# Variants of a helical minibinder against proteasome assembly chaperone 3

This site on proteasome assembly chaperone 3 from aphids (Aphididae) is built mostly from β-strands, where aliphatic and aromatic side chains lie among polar and charged ones. A binder has to cover the greasy surface without stripping water from polar groups that it cannot pair. Here a 76-residue minibinder meets the site with two helices and the loop between them.

Target sequence: MEIPEKNLEVATIEYVQPKTKKFSFMSEVLGVTIYNQILCFDNCFFIVIGQDNTFSCLSVAMTQRNSTDTISSAIFSTDPDSRSESIANTLTKSLKTSIPIYVSFNANIENIGLKDVISCLINFFKSHPEIFVK

Starting binder sequence: SSPLERAKARARKQAKDNYKPLKAAIQEAKILDKNIAVIIGLSKATMEDMLSKADDYLKELDIEYEEELDEIEAMN

Co-folded model of the target and the binder:
Amino acid sequence: MEIPEKNLEVATIEYVQPKTKKFSFMSEVLGVTIYNQILCFDNCFFIVIGQDNTFSCLSVAMTQRNSTDTISSAIFSTDPDSRSESIANTLTKSLKTSIPIYVSFNANIENIGLKDVISCLINFFKSHPEIFVK
Amino acid sequence: SSPLERAKARARKQAKDNYKPLKAAIQEAKILDKNIAVIIGLSKATMEDMLSKADDYLKELDIEYEEELDEIEAMN
Repeated sequence: MEIPEKNLEVATIEYVQPKTKKFSFMSEVLGVTIYNQILCFDNCFFIVIGQDNTFSCLSVAMTQRNSTDTISSAIFSTDPDSRSESIANTLTKSLKTSIPIYVSFNANIENIGLKDVISCLINFFKSHPEIFVK
Repeated sequence: SSPLERAKARARKQAKDNYKPLKAAIQEAKILDKNIAVIIGLSKATMEDMLSKADDYLKELDIEYEEELDEIEAMN
């Protein structure tokens, strides 16, 4: 599911529950429009990525205690390659955040496009430091 | 203590330090479902399916943890 009028590549802040912010943006990867939703809960980021209203999987990653390495797990997945988990791991490493990152990746694109999906997300986080403000 | 026993102790601690936060994160995802369903408009059927699969995955995580502990005990 997408909230269309707030997803036009312009960053928006939307308070959908107490202390929960939502950011939405679109990107184009391999000719496919990808919709990204970032939910900022008190103790985690929850990111839904896809082309439509599909929610087929979920994974989580976080920084390993006393290390820069990450740990991760699938929560709900039918994909053995766990693209959601790979994205969550990479975002955790790149953003150096201390809280868990949940990712649901639901786009039907070739795996070669995953680096572009990840790059768009990293760029969005870095361009919008207000995401990290409680 | 021997070098082997020290290595096993470090490995057990690391396994526990990885397992506990991951288990908590999966349990938290089940709690977040009320908020997520509303915010992103997920169907009731989708949320019920997620909850069922998350319970299955919690069992898998427990099994993987116990297998890792068994492997550590078997180290030479």

Every structure and every effect on binding described here comes from computation, not from experiment. Each design is compared with the parent sequence, meaning the best one up to that point. Mutated residues always belong to the binder, and the residues they touch belong to the target.

## 1. Leu22 to Pro and Asn35 to Val

Both positions lie in helix 1, where Leu22 rests on target Ile71, Ser72 and Ser73, and Asn35 hydrogen-bonds to Gln17 and touches Phe41. The pair is predicted to weaken binding and is dropped. The variant cannot be placed reliably on the target. Proline probably disturbs the helix, although valine also gives up a hydrogen-bonding side chain.

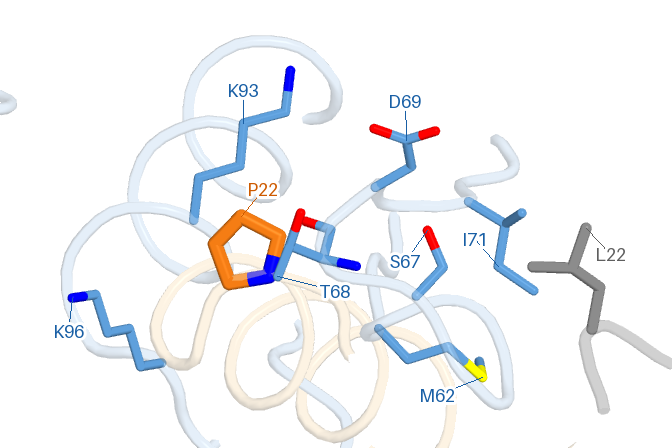
Leu22 to Pro is overlaid on the parent pose near target Met62 and Ile71, with the old side chain gray, the new one orange and target residues blue. Throughout, dashed lines are the polar contacts of just the one model drawn; some don't hold up in repeat predictions, and the text doesn't count them.

## 2. Leu22 to Ile

The same leucine, lying against target Ile71, Ser72 and Ser73, now changes alone. The result is a predicted gain, and this design becomes the parent sequence. Isoleucine touches the same residues, while target Arg65 loses both a salt bridge to binder Asp17 and a repulsive approach by binder Lys13. These contacts do not clearly explain the gain.

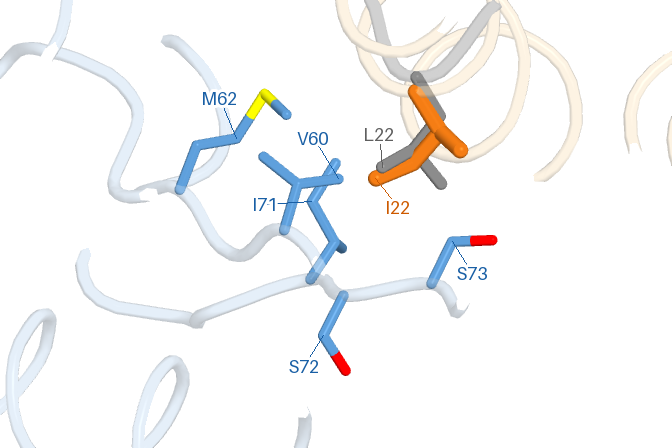
Leu22 to Ile is shown with target Ile71, Ser72 and Ser73.

## 3. Ile22 to Val and Tyr57 to Leu

Ile22 covers target Ile71 through Ser73, and Tyr57 in helix 2 continues along that strand over Ala74, Ile75 and Phe76. Binding is predicted to weaken, so the parent sequence stays. No dependable bound structure emerges. Both replacements are smaller and may leave the strand less well covered.

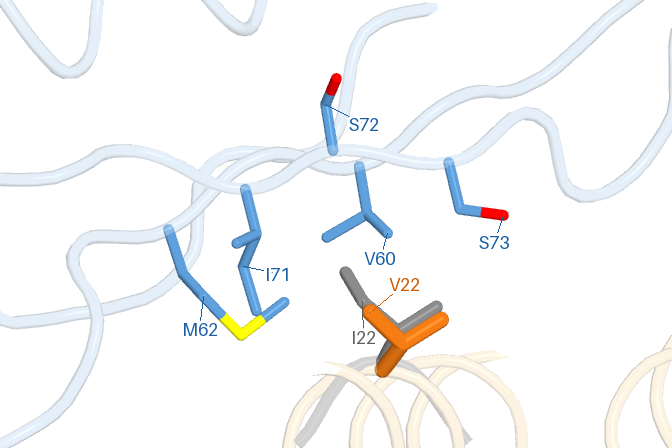
Ile22 to Val appears beside target Met62, Ile71 and Ser73.

## 4. Met50 to Ile and Tyr57 to Leu

In helix 2, Met50 leans on target Phe55 and Phe76, and Tyr57 on Ala74 through Phe76. A large predicted loss rules out the pair, and the binding geometry is uncertain. Leu57 also occurs in design 3, which makes it a suspect, but neither design isolates it.

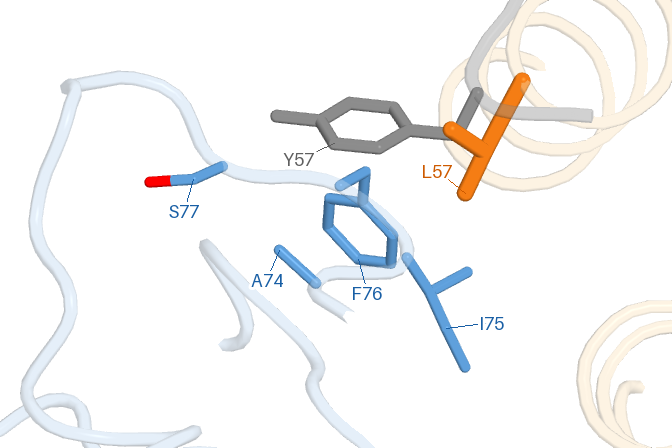
Tyr57 to Leu is drawn with target Ala74, Ile75 and Phe76.

## 5. Asn35 to Lys and Ile40 to Tyr

Late in helix 1, Asn35 only grazes target Phe41 in the parent sequence, while Ile40 sits on Val48 and Phe55. The mutations are predicted to strengthen binding greatly, and both are carried forward.

Lys35 lies against Phe41, and Tyr40 hydrogen-bonds to Gln37 while touching Val48 and Asn53. Binder Ala29 also gains target Ile75, and binder Leu32 gains Phe46 and Tyr102. The helix seems to seat more fully, though the credit cannot be divided between the mutations.

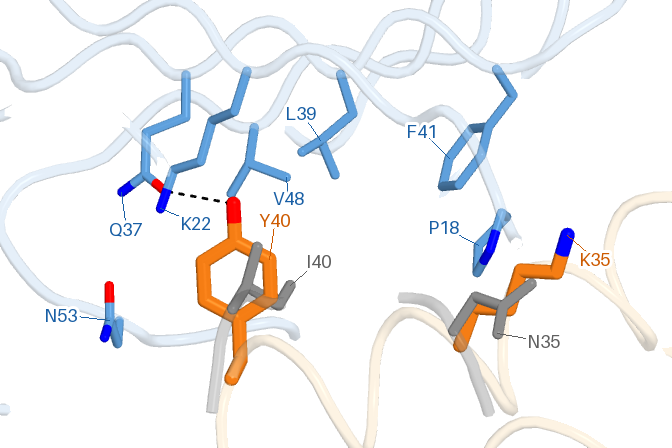
Ile40 to Tyr and Asn35 to Lys are shown with target Gln37, Phe41, Val48 and Asn53.

## 6. Ile22 to Leu

Ile22, still on target Ile71, Ser72 and Ser73, returns to leucine. Predicted binding is about the same, and the parent sequence keeps isoleucine. Leucine holds those contacts, and binder Asn18 now reaches Ile71. The advantage of isoleucine in design 2 apparently depends on the surrounding sequence.

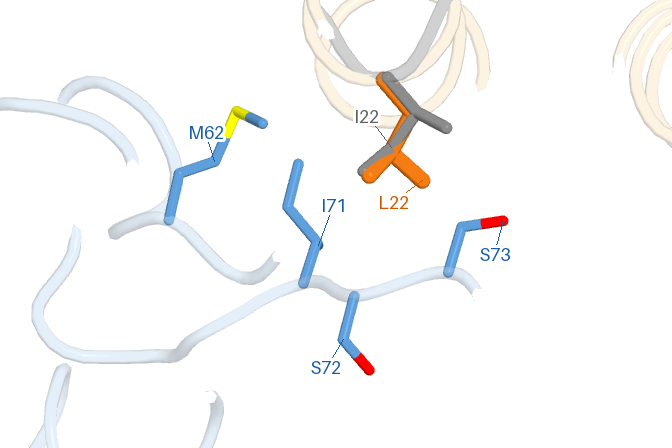
Ile22 to Leu appears with target Met62, Ile71, Ser72 and Ser73.

## 7. Ile26 to Thr and Lys35 to Leu

Along helix 1, Ile26 meets target Ile75 and Lys35 meets Phe41. This design suffers a large predicted loss and is set aside, with no trustworthy model of its contacts. Threonine would put a hydroxyl against a hydrocarbon side chain, a plausible cost, but losing the lysine could matter too.

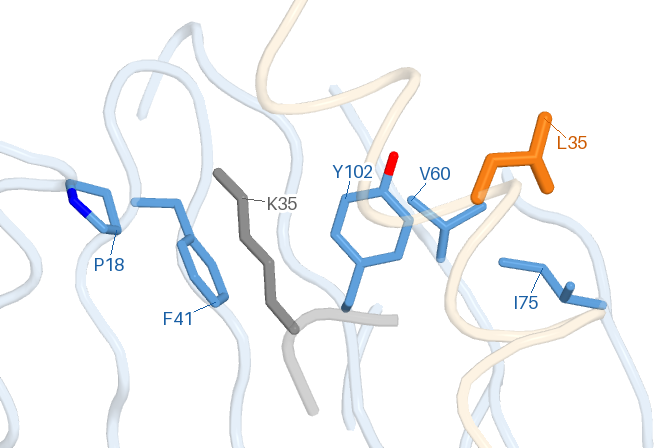
Lys35 to Leu is overlaid on the parent pose, with target Pro18 and Phe41 drawn.

## 8. Lys53 to Gly

Lys53 in helix 2 rests against target Phe76. Removing its side chain leaves predicted binding essentially unchanged, and the mutation is not kept. Gly53 only brushes Ile75 and Phe76, and binder Tyr40 loses Asn53. A new hydrogen bond between the backbones of binder Ala54 and target Ile75 may compensate.

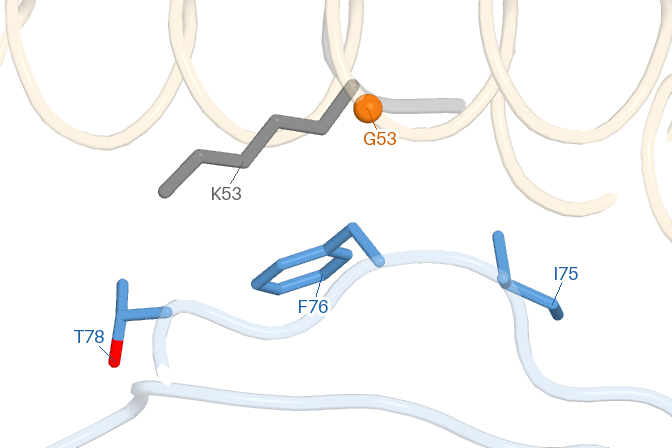
Lys53 to Gly is drawn near target Ile75, Phe76 and Thr78.

## 9. Pro21 to Leu and Ile22 to Leu

These helix 1 neighbors both touch target Ile71, and Ile22 extends to Ser72 and Ser73. Together the mutations are predicted to strengthen binding, giving a new parent sequence.

Both leucines contact Ile71, and Leu22 also meets Ser72. Binder Asn18 gains target Gln64 and Ile71, binder Ala25 gains Met62, and binder Tyr40 loses Asn53. Since Leu22 alone is neutral in design 6, position 21 is the likely source. Replacing proline restores a backbone NH and may let the helix settle better.

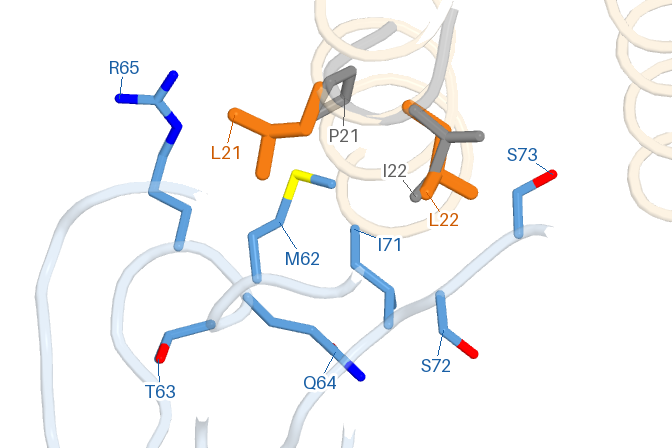
Pro21 to Leu and Ile22 to Leu are shown with target Met62, Gln64, Ile71 and Ser72.

## 10. Asp17 to Ser and Ala29 to Lys

In helix 1, Asp17 has only glancing contact with target Arg65, whereas Ala29 fits against Ile75 and Tyr102. The predicted loss is large, and neither mutation is retained. Ser17 remains marginal, Lys29 reaches Leu58 and Tyr102, and binder Ala25 loses Val60 and Met62. A long, charged residue in an alanine-sized space may lift the helix, although Lys29 is not tested alone.

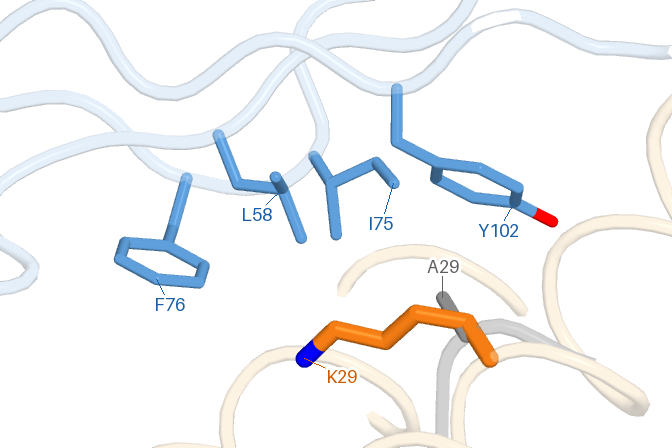
Ala29 to Lys appears among target Leu58, Ile75, Phe76 and Tyr102.

## 11. Asn18 to Gln and Met50 to Ile

Asn18 in helix 1 touches target Gln64 and Ile71, and Met50 in helix 2 touches Phe76. Binding is predicted to weaken sharply, so the parent sequence stands. Gln18 keeps both partners and Ile50 meets Phe55 and Phe76, but binder Gln14 loses its hydrogen bond to Gln64. The longer amide may displace that bond, or β-branched isoleucine, also present in design 4, may fit less well than flexible methionine.

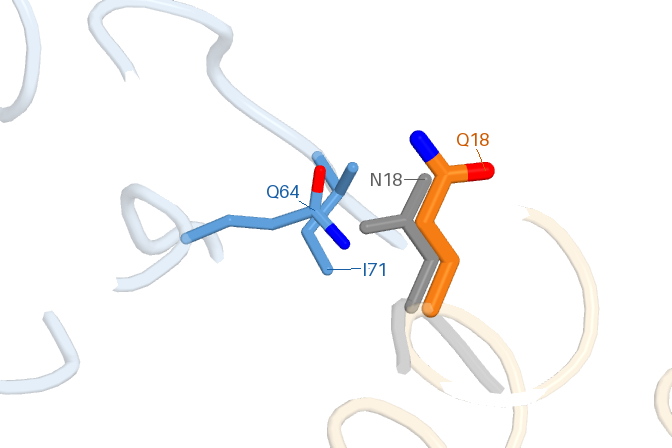
Asn18 to Gln is drawn with target Gln64 and Ile71.

## 12. Tyr57 to Arg

Tyr57 lays its ring from helix 2 across target Ala74, Ile75 and Phe76. Arginine brings a predicted gain and joins the parent sequence. It hydrogen-bonds to Ser73 and the Ala74 backbone while still touching Ala74 and Ile75, and binder Leu32 adds target Cys44. A long aliphatic stem tipped with hydrogen-bond donors probably suits a strand that offers both greasy and polar groups.

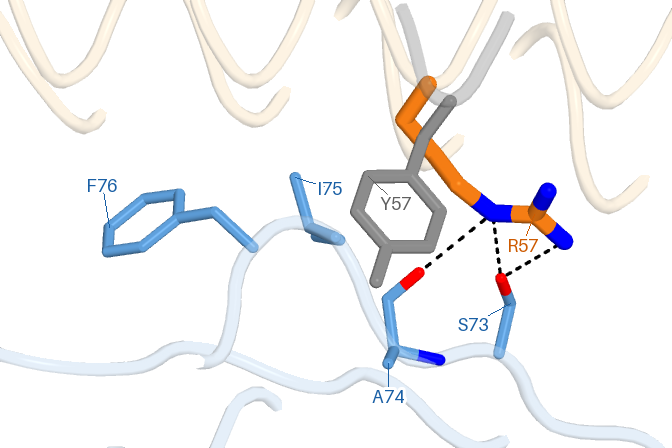
Tyr57 to Arg is shown along target Ser73, Ala74, Ile75 and Phe76.

## 13. Leu42 to Ile and Arg57 to Lys

Leu42 in the binder loop contacts target Phe55, while Arg57 engages Ser73, Ala74 and Ile75. There is no appreciable predicted change, and the pair is not adopted. Ile42 still covers Phe55, and Lys57 retains the Ala74 backbone bond and the Ile75 contact. Both conservative mutations seem to preserve the essential chemistry.

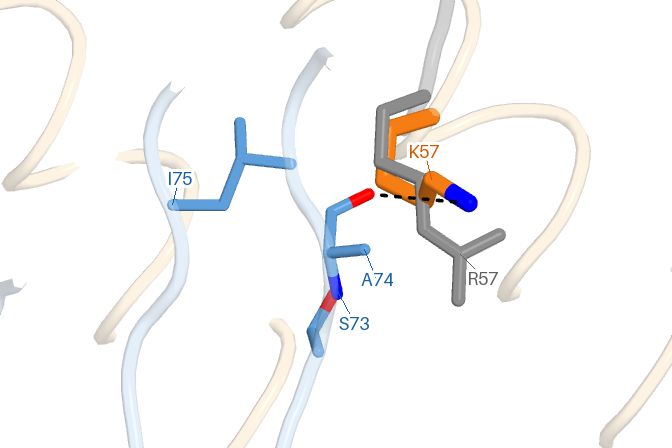
Arg57 to Lys appears beside target Ser73, Ala74 and Ile75.

## 14. Arg57 to Lys

This design changes only Arg57, the hydrogen-bond partner of target Ser73 and the Ala74 backbone. Predicted binding holds level, and arginine stays. Lysine again bonds to the backbone and touches Ile75, suggesting that the Ser73 bond is dispensable.

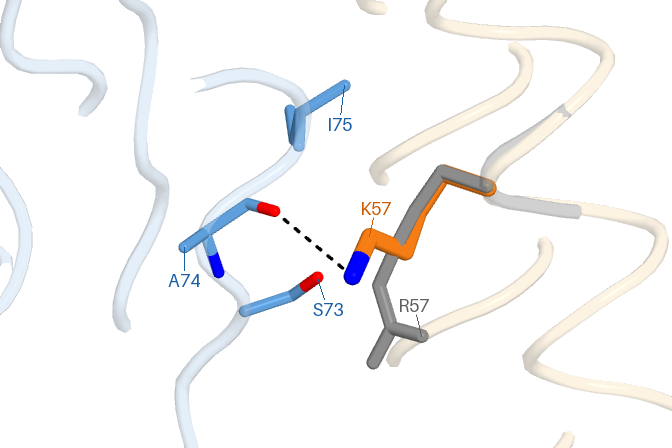
Arg57 to Lys is drawn against target Ser73, Ala74 and Ile75.

## 15. Tyr40 to Leu

At the end of helix 1, Tyr40 hydrogen-bonds to target Gln37 and contacts Val48, Asn53 and Phe55. Neither a gain nor a loss is predicted, so tyrosine remains. Leu40 sits on target Leu39 and Val48. Binder Leu21 gains Met62 and binder Thr46 gains Phe55, while binder Leu32 loses Cys44, Phe46 and Tyr102. These shifts in packing may roughly cancel.

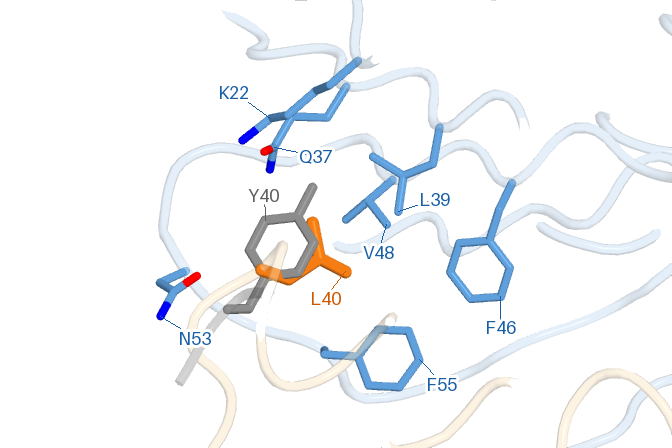
Tyr40 to Leu is shown with target Gln37, Leu39, Val48 and Phe55.

## 16. Leu22 to Tyr and Arg57 to Gln

Leu22 touches target Ile71 and Ser72, and Arg57 holds the adjoining Ser73 through Ile75. The combination is predicted to weaken binding greatly and is discarded.

Tyr22 spans Ile71 through Ser73 and bonds to the Ser72 backbone, while Gln57 keeps the Ala74 backbone bond but not the Ser73 bond. Target Gln64 switches its hydrogen bond from binder Gln14 to Asn18. The contacts do not account for so large a loss; extra bulk at 22 or lost charge at 57 may contribute.

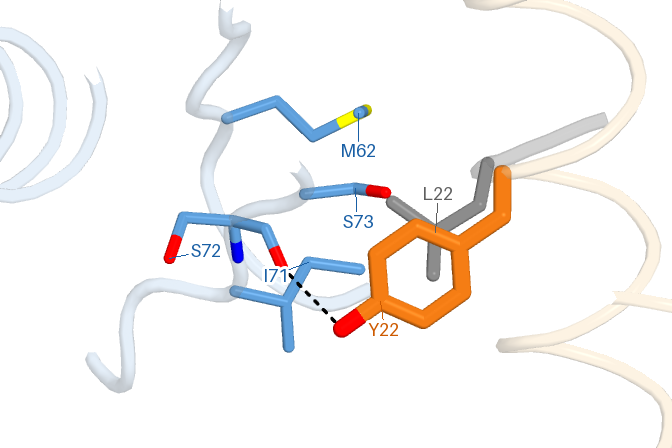
Leu22 to Tyr appears with target Met62, Ile71, Ser72 and Ser73.

## 17. Leu21 to Asp and Leu22 to Val

In the parent sequence, Leu21 now leans on target Gln64, and Leu22 on Ile71 and Ser72. Predicted binding barely moves, and both leucines stay. Asp21 forms a salt bridge with Arg65, which binder Asp17 also touches, and binder Asn18 hydrogen-bonds to Gln64. These additions may offset thinner packing, as Val22 reaches only Ile71 and binder Ala25 loses Met62.

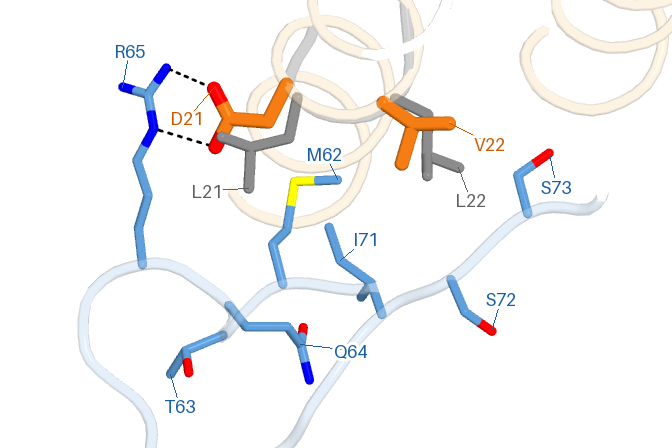
Leu21 to Asp and Leu22 to Val are drawn with target Gln64, Arg65 and Ile71.

## 18. Ile36 to Val and Arg57 to Phe

Ile36 in helix 1 nestles among target Phe41, Phe46 and Phe55, while Arg57 bonds to Ser73 and the Ala74 backbone. A large predicted loss leaves the parent sequence in place. Val36 meets the same rings with less bulk, and Phe57 covers Ala74 through Phe76 without hydrogen bonds. Looser packing, the missing bonds or both could be responsible.

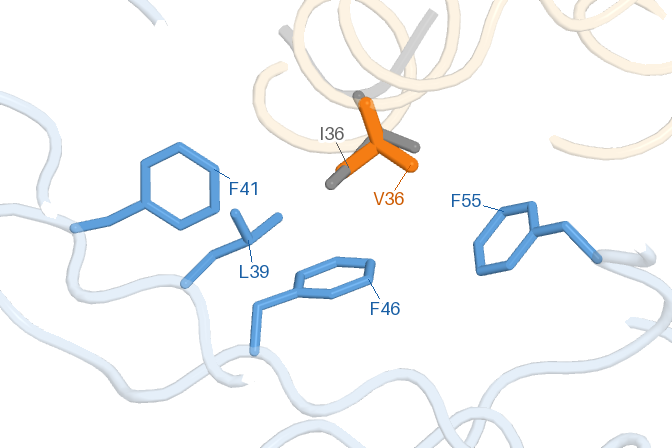
Ile36 to Val is shown among target Leu39, Phe41, Phe46 and Phe55.

## 19. Lys20 to Glu and Tyr40 to Phe

Lys20 in helix 1 has no lasting target contact, whereas Tyr40 bonds to Gln37 and touches Val48, Asn53 and Phe55. The design is predicted to bind much like the parent sequence and is not carried forward. Glu20 forms a salt bridge with target Arg65, which binder Asp17 and Leu21 also contact. Phe40 rests on Gln37 and Val48. As in design 15, the tyrosine hydroxyl appears optional, though the salt bridge could mask a cost.

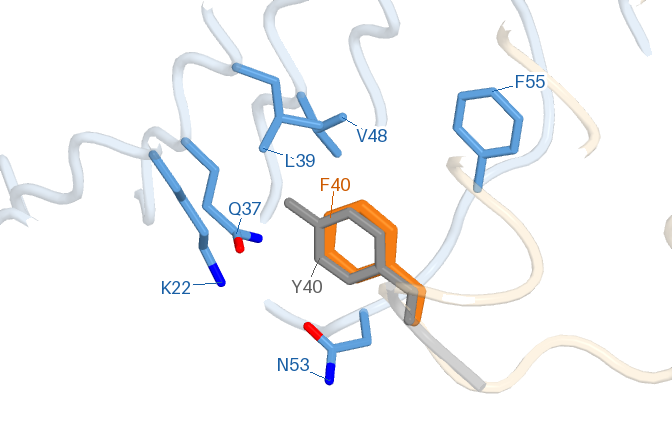
Tyr40 to Phe appears near target Gln37, Val48, Asn53 and Phe55.

## The best sequence and what the target favors

Design 12 ranks highest, with a large predicted gain over the start. It differs by Pro21 to Leu, Asn35 to Lys, Ile40 to Tyr and Tyr57 to Arg, with position 22 back at leucine.

Final binder sequence: SSPLERAKARARKQAKDNYKLLKAAIQEAKILDKKIAVIYGLSKATMEDMLSKADDRLKELDIEYEEELDEIEAMN

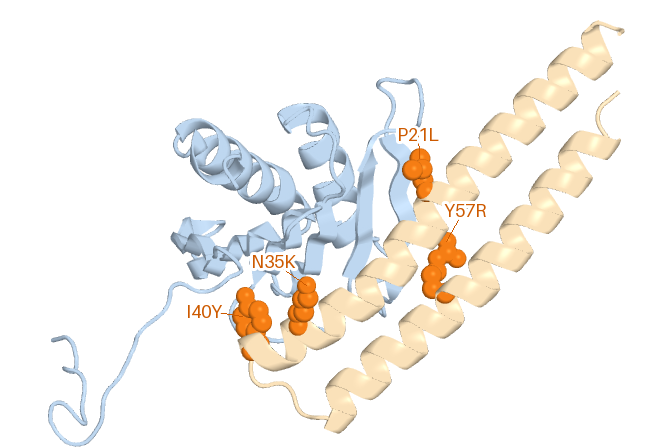
The whole final complex is shown with the target pale blue, the binder pale orange and side chains that differ from the start as orange spheres.

The predictions favor a mostly hydrophobic face on helix 1. Small Ala25 and Ala29 sit close to target Val60, Met62 and Tyr102, Ile26 covers Ile75, and Leu32, Ile36 and loop residue Leu42 share the aromatic patch of Phe41, Phe46 and Phe55. Lysine at 35 is favored in combination with tyrosine at 40, where leucine serves about as well. Position 22 suits an aliphatic residue, and acidic residues at 20 or 21 can pair with target Arg65, though without a net predicted gain in the combinations tried.

On helix 2, Met50 covers target Phe76, while the Lys53 side chain appears expendable. Position 57 favors arginine or lysine, both long, positive and able to hydrogen-bond to the target's Ala74 backbone.

The predictions argue against proline in the contacting stretch of helix 1. They also suggest avoiding tyrosine at 22, threonine at 26, lysine at 29, valine at 36, isoleucine at 50 and uncharged replacements at 57, although each of these cautions rests on paired mutations.